The starting design is a 113-residue nanobody set against a carboxypeptidase regulatory-like domain-containing protein from Bacteroidota. All structures and binding effects here come from computation, and none is an experimental finding.

Target sequence: MMNKYAVIFLVTLLPLFSCKKIEGEGGRSTIVGKVFMSDKSGNNQGEYFIPDYDVFIIYGEENDIYDEDMKTNFDGSFEFKNLREGTYTIYSYSEVSTNPSGLEPVFKTVTIGKKETVDIGTIEVSK

Starting nanobody: QVQLQESGGGLVQPGGSLRLSCAASGTTKPLRFMGWYRQAPGKERELVASILGNDLILYAESVEGRFTISRDNVKNTLYLQMNSLKPEDTAMYYCRDFKRESWGQGTQVTVSS

The two are predicted to dock like this:
Amino acid sequence: MMNKYAVIFLVTLLPLFSCKKIEGEGGRSTIVGKVFMSDKSGNNQGEYFIPDYDVFIIYGEENDIYDEDMKTNFDGSFEFKNLREGTYTIYSYSEVSTNPSGLEPVFKTVTIGKKETVDIGTIEVSK
Amino acid sequence: QVQLQESGGGLVQPGGSLRLSCAASGTTKPLRFMGWYRQAPGKERELVASILGNDLILYAESVEGRFTISRDNVKNTLYLQMNSLKPEDTAMYYCRDFKRESWGQGTQVTVSS
């Protein structure tokens, strides 16, 4: 009989160390921006906001693994909605001279508050 | 601040092998956006191998099949295994952390008969 009550007391005494990870979906904040391509490859050289281009978001300052991705809209814009406050890293890839694929990531890190829309400007990529 | 230190370079004959190491300090977390660059005399620095987000591994065409990039998360060390070395592989080799924008000081590889 004493073991039952000891087990119950032990469980109820466990502290709730919650709220460790703040970043992520479930808030009301938004990050917006655009991706700009400086295309110096031979056939289609130019500079333009690139549509249909991969953009990645990392939740939290210390992480290196992306949590979500999207493709840019027709005007080169992107939007990550419903975010909690905290620090986020957004990145996209430049192509480098090597084939079949050399990629260099271009990062932007931002700290955002509650219920705000933050425009991080332009991620400039090249090929 | 992440600091990177390359080692393992040297003089080797054509067809030989070397293993480069890049030890990271100033962090306890595994680094997941890492690359190896090389710069030959009179040439621009070029990317030769990378490990990018979600373990994407990429190689320059000139080294694919001969070089292997790898990472030891316990030692926090990036490796480049270089096999079937050619004289055109002669260069200073650098490791880079893309996210923290850190570079090593480089290690010389010389492939000569």

Residues are numbered sequentially along each chain, without an antibody numbering scheme. The binder's Phe33, in CDR1, lies against the target's Ile58, Asp64, Tyr91, Pro105 and Phe107. From CDR2, Leu52 rests on the target's strand residues Tyr93, Leu103 and Pro105. From CDR3, Phe98 covers the target's Glu104 and Pro105, while Lys99 and Arg100 form salt bridges to Asp64 in an acidic target loop.

Every replacement is in the binder. Each mutant is built on and compared with the reference, the best design so far, which is initially the starting design.

## Mutant 1: F33R+F98W

With F33R+F98W in place, the binder is predicted to underperform the reference by far. No reliable pose emerges, so there are no new contacts to read. Arginine probably suits the largely hydrophobic surroundings of Phe33 poorly, although the bulkier Trp98 could also contribute.

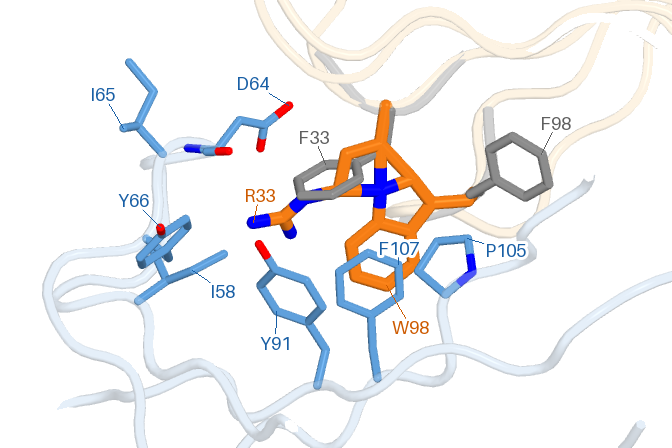
F33R+F98W laid onto the reference pose near the target's Tyr91, Pro105 and Phe107, with old side chains gray, new ones orange and target residues blue. Here and below, any dashes link polar atoms that lie close in one sampled model; the discussion ignores those that don't recur across predictions.

## Mutant 2: K29Y+L58N

When K29Y+L58N is modeled, the complex is stabilized, and this mutant becomes the reference. In CDR1, Tyr29 keeps lysine's contact with the target's Glu62 and adds Asn63. In CDR2, position 58 moves from the target's Leu103 to Gly102. The binder's Tyr59 gains a backbone hydrogen bond to the target's Asn99, while its Tyr37 loses a hydrogen bond to Glu104. Broader loop contact may explain the gain, but neither replacement can be credited alone.

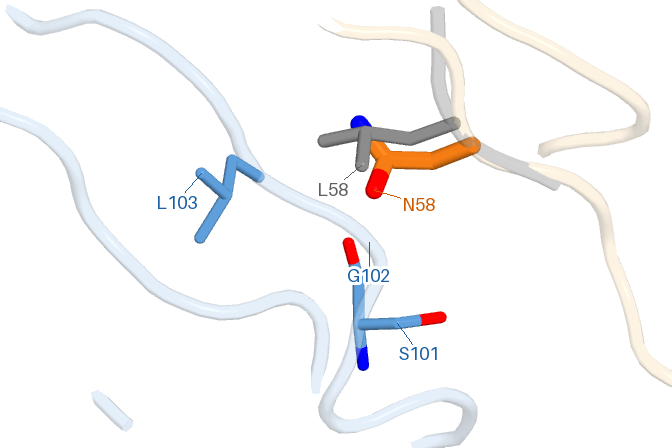
L58N beside the target's Ser101, Gly102 and Leu103.

## Mutant 3: R32L+F98Y

With R32L+F98Y, the binder is expected to hold the target more firmly, and both replacements are carried forward. Leu32, like arginine, lies against the target's Asp64 and Ile65 and bonds to Asp64 through its backbone. Tyr98 covers the target's Glu104 and Pro105 as phenylalanine does. Leucine is a plausible partner for isoleucine, but these unchanged contacts do not explain the improvement.

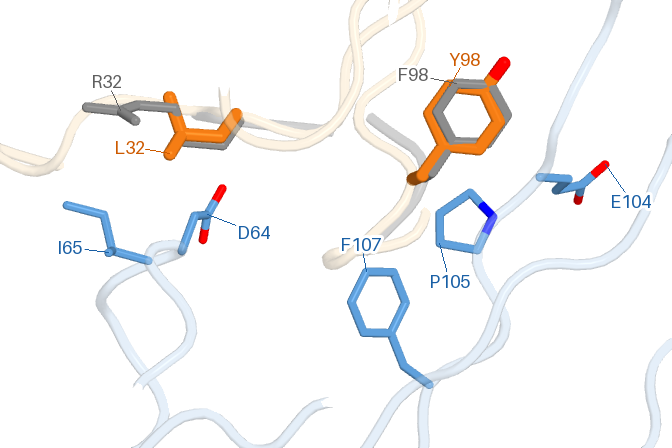
R32L+F98Y with the target's Asp64, Ile65, Glu104 and Pro105.

## Mutant 4: L52R+R96P

With L52R+R96P in place, the binder is predicted to fall far below the reference. The model finds no convincing pose. Arg52 puts a charge where leucine meets the target's Tyr93, Leu103 and Pro105. In CDR3, Pro96 cannot make arginine's salt bridge to the target's Glu104 and may distort the backbone. Either could be responsible.

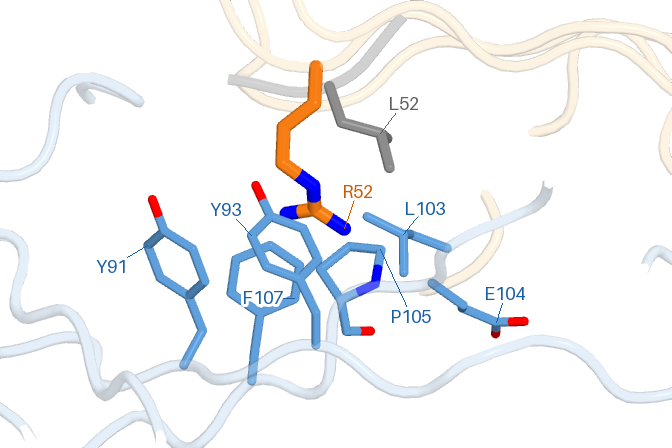
L52R laid onto the reference pose near the target's Tyr93, Leu103 and Pro105.

## Mutant 5: L31I+S50Y

When L31I+S50Y is modeled, the stability of the complex is essentially unaffected, so the reference stays. Ile31, like leucine, only grazes the target's Asp64. In CDR2, Tyr50 reaches further than serine, contacting the target's Gly102 and Leu103 and bonding to the Leu103 backbone. The binder's Asn58 loses Gly102, however, so one contact may simply displace another.

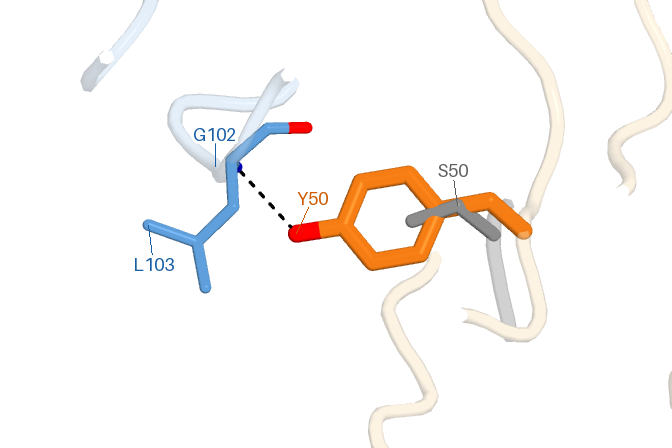
S50Y beside the target's Gly102 and Leu103.

## Mutant 6: L31D+F33S

With L31D+F33S, the binder is expected to hold the target far less firmly. Ser33 retains the target's Asp64 but gives up Tyr91, Pro105 and Phe107. The pose shifts, and Asp31 takes over the backbone bond to Asp64 and the Ile65 contact from the binder's Leu32. Losing the ring is a likely cause, though an added negative charge near the acidic loop may also hurt.

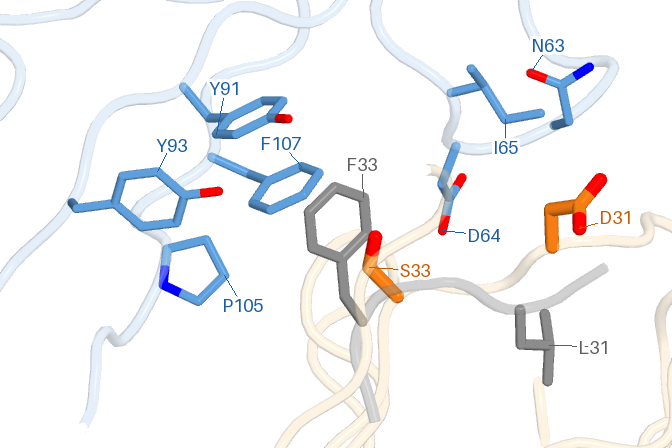
L31D+F33S with the target's Asp64, Ile65, Tyr91, Pro105 and Phe107.

## Mutant 7: P30A+L52F

With P30A+L52F in place, the binder is predicted to roughly match the reference, and neither replacement is kept. Position 30 remains at the fringe of the target's Asp64. Phe52 preserves leucine's contacts and adds the target's Glu104, but the binder's Lys99 and Arg100 lose hydrogen bonds to the acidic loop's backbone. The gains and losses may cancel.

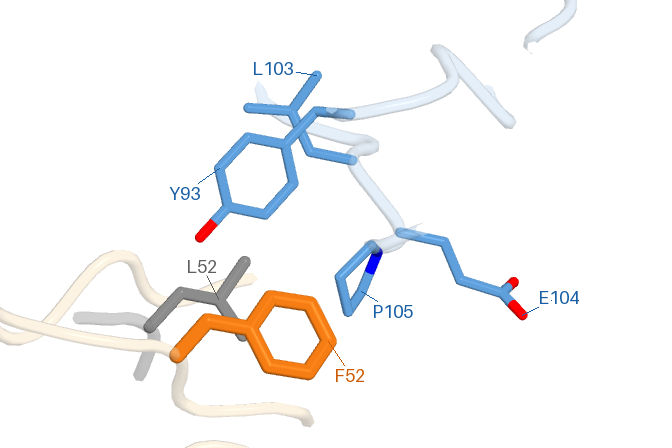
L52F against the target's Tyr93, Leu103, Glu104 and Pro105.

## Mutant 8: G53L

When G53L is modeled, the complex is stabilized, making this mutant the reference. Here the gain belongs to a single replacement. Glycine hardly reaches the target's Tyr93, whereas Leu53 settles against its Ile65 and Tyr66, plausibly burying exposed hydrophobic surface. The rest of CDR2 adjusts: Leu52 and Leu56 leave the target's Tyr93, Leu56 meets Ser101 and Leu103, and the binder's Ile57 makes a backbone hydrogen bond to Ser101.

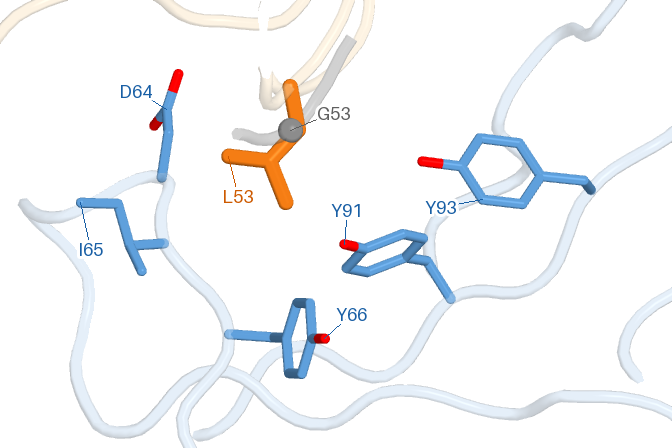
G53L near the target's Ile65, Tyr66 and Tyr93.

## Mutant 9: L32Y

With L32Y, the binder is expected to hold the target about as firmly, and Leu32 stays. Tyrosine keeps the backbone bond to the target's Asp64 and the contacts with Asp64 and Ile65. The binder's Tyr29 and Arg100 slip from the target's Asn63 and Glu62, respectively. This position apparently accepts a ring without profiting from it.

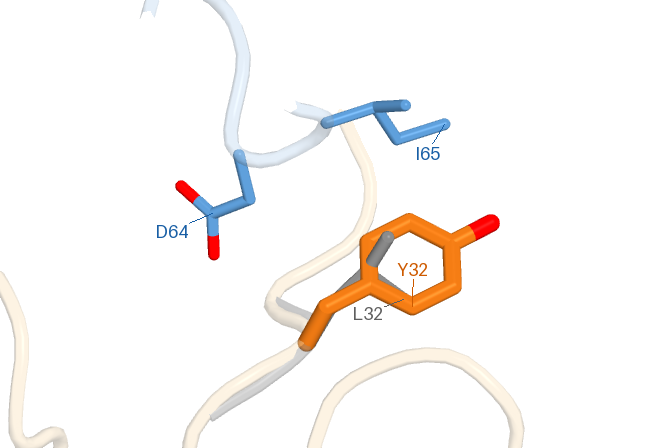
L32Y beside the target's Asp64 and Ile65.

## Mutant 10: L31Y+L52W

With L31Y+L52W in place, the binder is predicted to underperform the reference. Tyr31 stays peripheral. Trp52 adds contact with the target's Glu104 and a hydrogen bond to the Leu103 backbone. Yet the binder's Leu53 leaves the target's Ile65, and Leu56 leaves Ser101 and Leu103. The large indole may gain its contacts at its neighbors' expense.

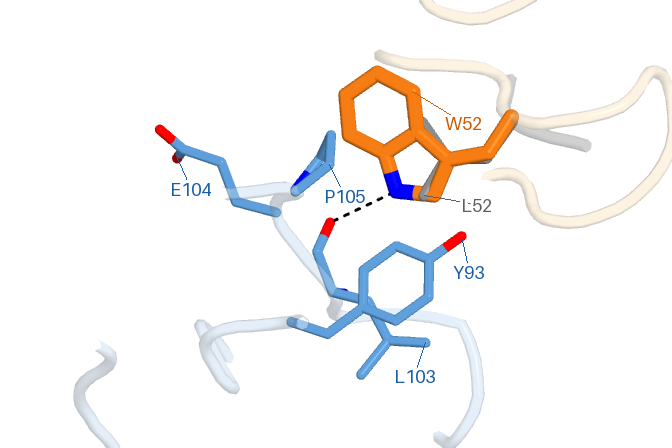
L52W against the target's Leu103, Glu104 and Pro105.

## Mutant 11: F33L+R100K

When F33L+R100K is modeled, the complex is greatly destabilized. Leu33 reaches the target's Asp64 and Phe107 but misses Tyr91 and Pro105. Lys100 pairs with the target's Glu61, giving up arginine's salt bridge to Asp64 and bond to the Glu62 backbone. Both replacements look conservative, which suggests that shape matters at one or both positions, beyond hydrophobicity or charge.

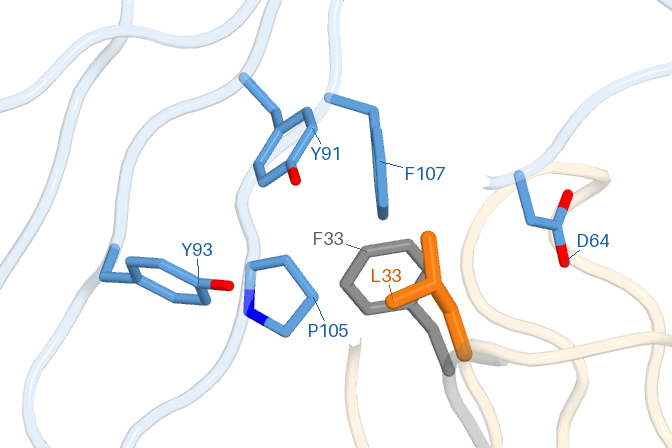
F33L near the target's Asp64, Tyr91, Pro105 and Phe107.

## Mutant 12: L52V+I57Q

With L52V+I57Q, the binder is expected to hold the target less firmly. The shorter Val52 meets the target's Tyr93 instead of Leu103 and Pro105. Gln57 lacks isoleucine's backbone bond to the target's Ser101, and the binder's Leu53 loses Ile65. Since glutamine offers the same backbone groups, the missing bond probably reflects a repositioned CDR2.

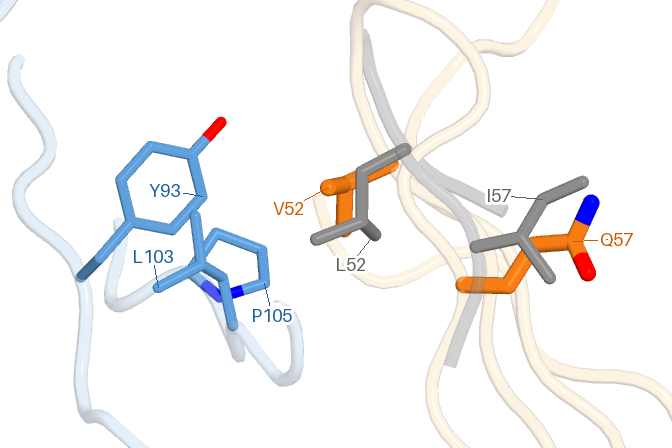
L52V+I57Q with the target's Tyr93, Leu103 and Pro105.

## Mutant 13: L32M+L52R

With L32M+L52R in place, the binder is predicted to do far worse than the reference. Again no dependable pose is found. Methionine is a mild change from Leu32, while Arg52 brings charge to the target's nonpolar Leu103 and Pro105. Because mutant 4 shares L52R and the same outcome, arginine is the stronger suspect, though it is never tested alone.

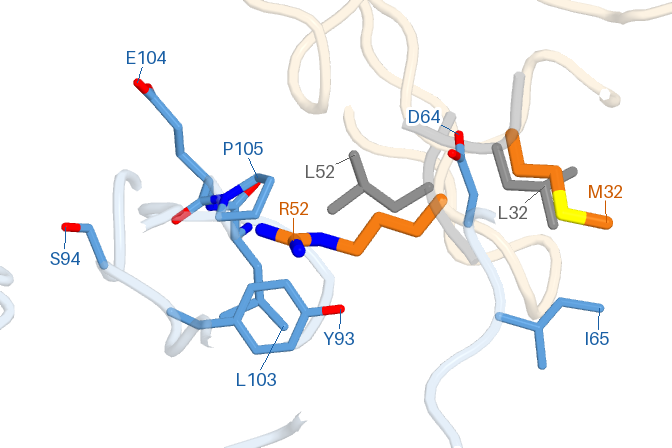
L32M+L52R laid onto the reference pose near the target's Asp64, Ile65, Leu103 and Pro105.

## Mutant 14: L52W+K99M

When L52W+K99M is modeled, the complex is strongly destabilized. Trp52 keeps leucine's partners. Met99 still lies on the target's Thr89 and Phe107, but loses Ile58, the Asp64 salt bridge and the bonds to the Glu61 and Asn63 backbone. The pose shifts. The drop exceeds that of mutant 10, which also carries Trp52, pointing to the loss of lysine's charged tip.

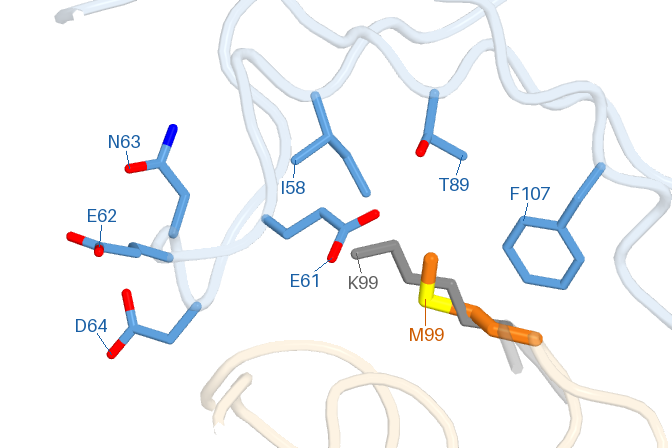
K99M among the target's Glu61, Asn63, Asp64, Thr89 and Phe107.

## Mutant 15: P30I+L56D

With P30I+L56D, the binder's predicted hold on the target is weaker. Ile30, like proline, scarcely meets the target's Asp64. Asp56 loses leucine's contact with the target's Ser101 and only brushes Leu103, while the binder's Ile57 and Asn58 also let go of Ser101. A short, charged side chain probably supports this part of CDR2 poorly.

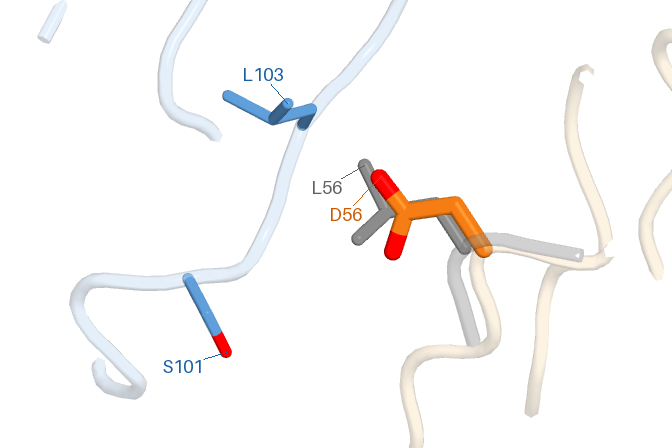
L56D near the target's Ser101 and Leu103.

## Mutant 16: L32T+S50N

With L32T+S50N in place, the binder is predicted to fall short of the reference. Thr32 keeps the backbone bond to the target's Asp64 but no longer reaches Ile65. Asn50 gains a hydrogen bond to the target's Leu103 backbone, while the binder's Leu53 loses Ile65 and Leu56 loses Ser101 and Leu103. The new bond apparently does not repay the lost packing.

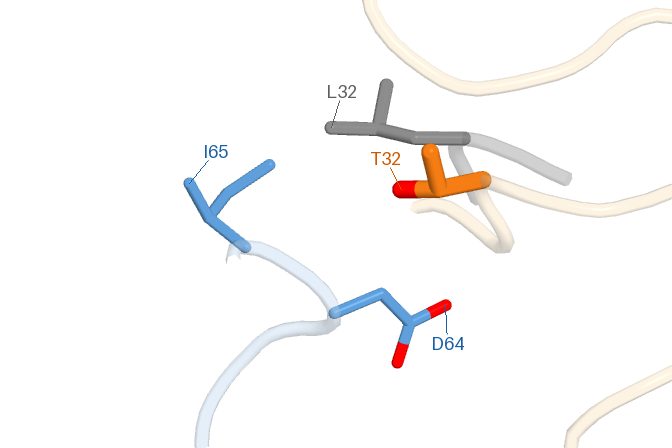
L32T beside the target's Asp64 and Ile65.

## Mutant 17: S50P+R100S

When S50P+R100S is modeled, the complex is greatly destabilized. Pro50, like serine, makes only glancing contact with the target's Leu103. Ser100 has no lasting target contact, forfeiting arginine's links to Glu62 and Asp64. The binder's Leu56 and Ile57 also leave the target's Ser101. The lost salt bridge is a plausible cause, but proline may disturb CDR2 as well.

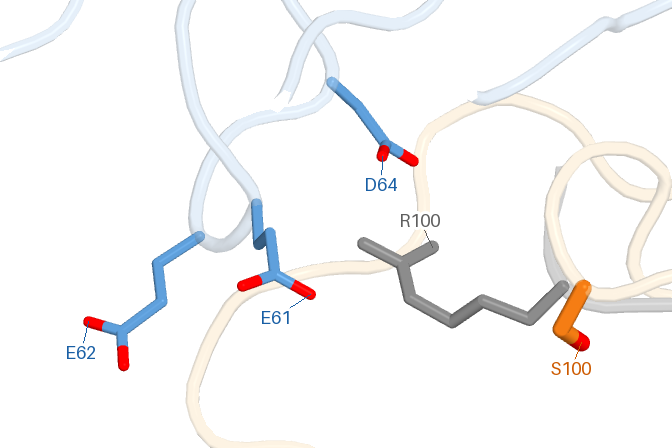
R100S near the target's Glu61, Glu62 and Asp64.

## Mutant 18: Y29E+L56I

With Y29E+L56I, the binder is expected to hold the target about as firmly, and the reference is unchanged. Glu29 keeps the target's Glu62 but loses Asn63, and Ile56 keeps Ser101 but loses Leu103. The contacts do not explain why a negative charge beside Glu62 is tolerated, though exposure to water could soften the repulsion.

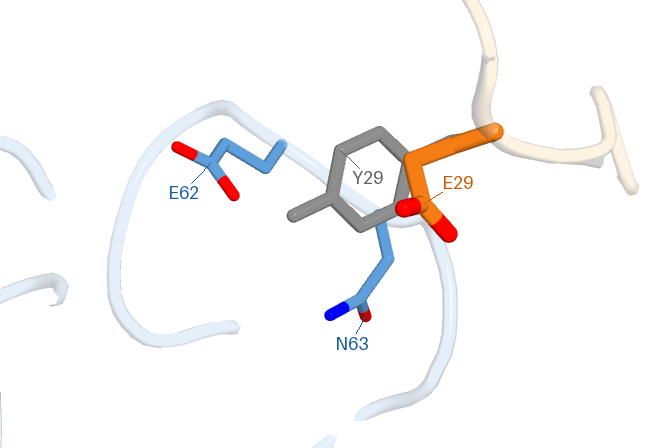
Y29E beside the target's Glu62 and Asn63.

## The final design and what the target asks for

The best design is mutant 8, carrying K29Y+R32L+G53L+L58N+F98Y. It is predicted to bind far better than the starting design, with a confidently modeled interface.

Final nanobody: QVQLQESGGGLVQPGGSLRLSCAASGTTYPLLFMGWYRQAPGKERELVASILLNDLINYAESVEGRFTISRDNVKNTLYLQMNSLKPEDTAMYYCRDYKRESWGQGTQVTVSS

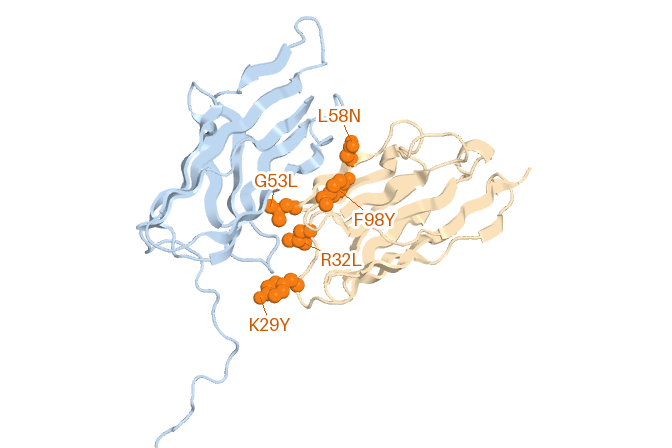
The whole final complex, with the target pale blue, the binder pale orange and the side chains that differ from the start shown as orange spheres.

The predictions favor a hydrophobic center flanked by positive charges, although most evidence comes from paired replacements. The binder's Phe33 spans the target's Tyr91, Pro105 and Phe107, and every mutant lacking this ring scores far lower. In CDR3, the predictions favor Lys99 and Arg100 for the target's Asp64 and neighboring backbone, with Arg96 and Tyr98 facing Glu104.

In CDR2, they favor leucine at 53 against the target's Ile65 and Tyr66, the only isolated gain. Position 52 suits leucine or phenylalanine over the target's Leu103 and Pro105, and position 56 suits leucine or isoleucine beside Ser101. In CDR1, leucine or tyrosine at 32 reaches the target's Ile65, while positions 29 to 31 appear less demanding.

The predictions argue against arginine, valine or tryptophan at binder position 52, aspartate at 56, and removing the CDR3 charges. They also discourage adding a hydrogen bond at the cost of CDR2 packing.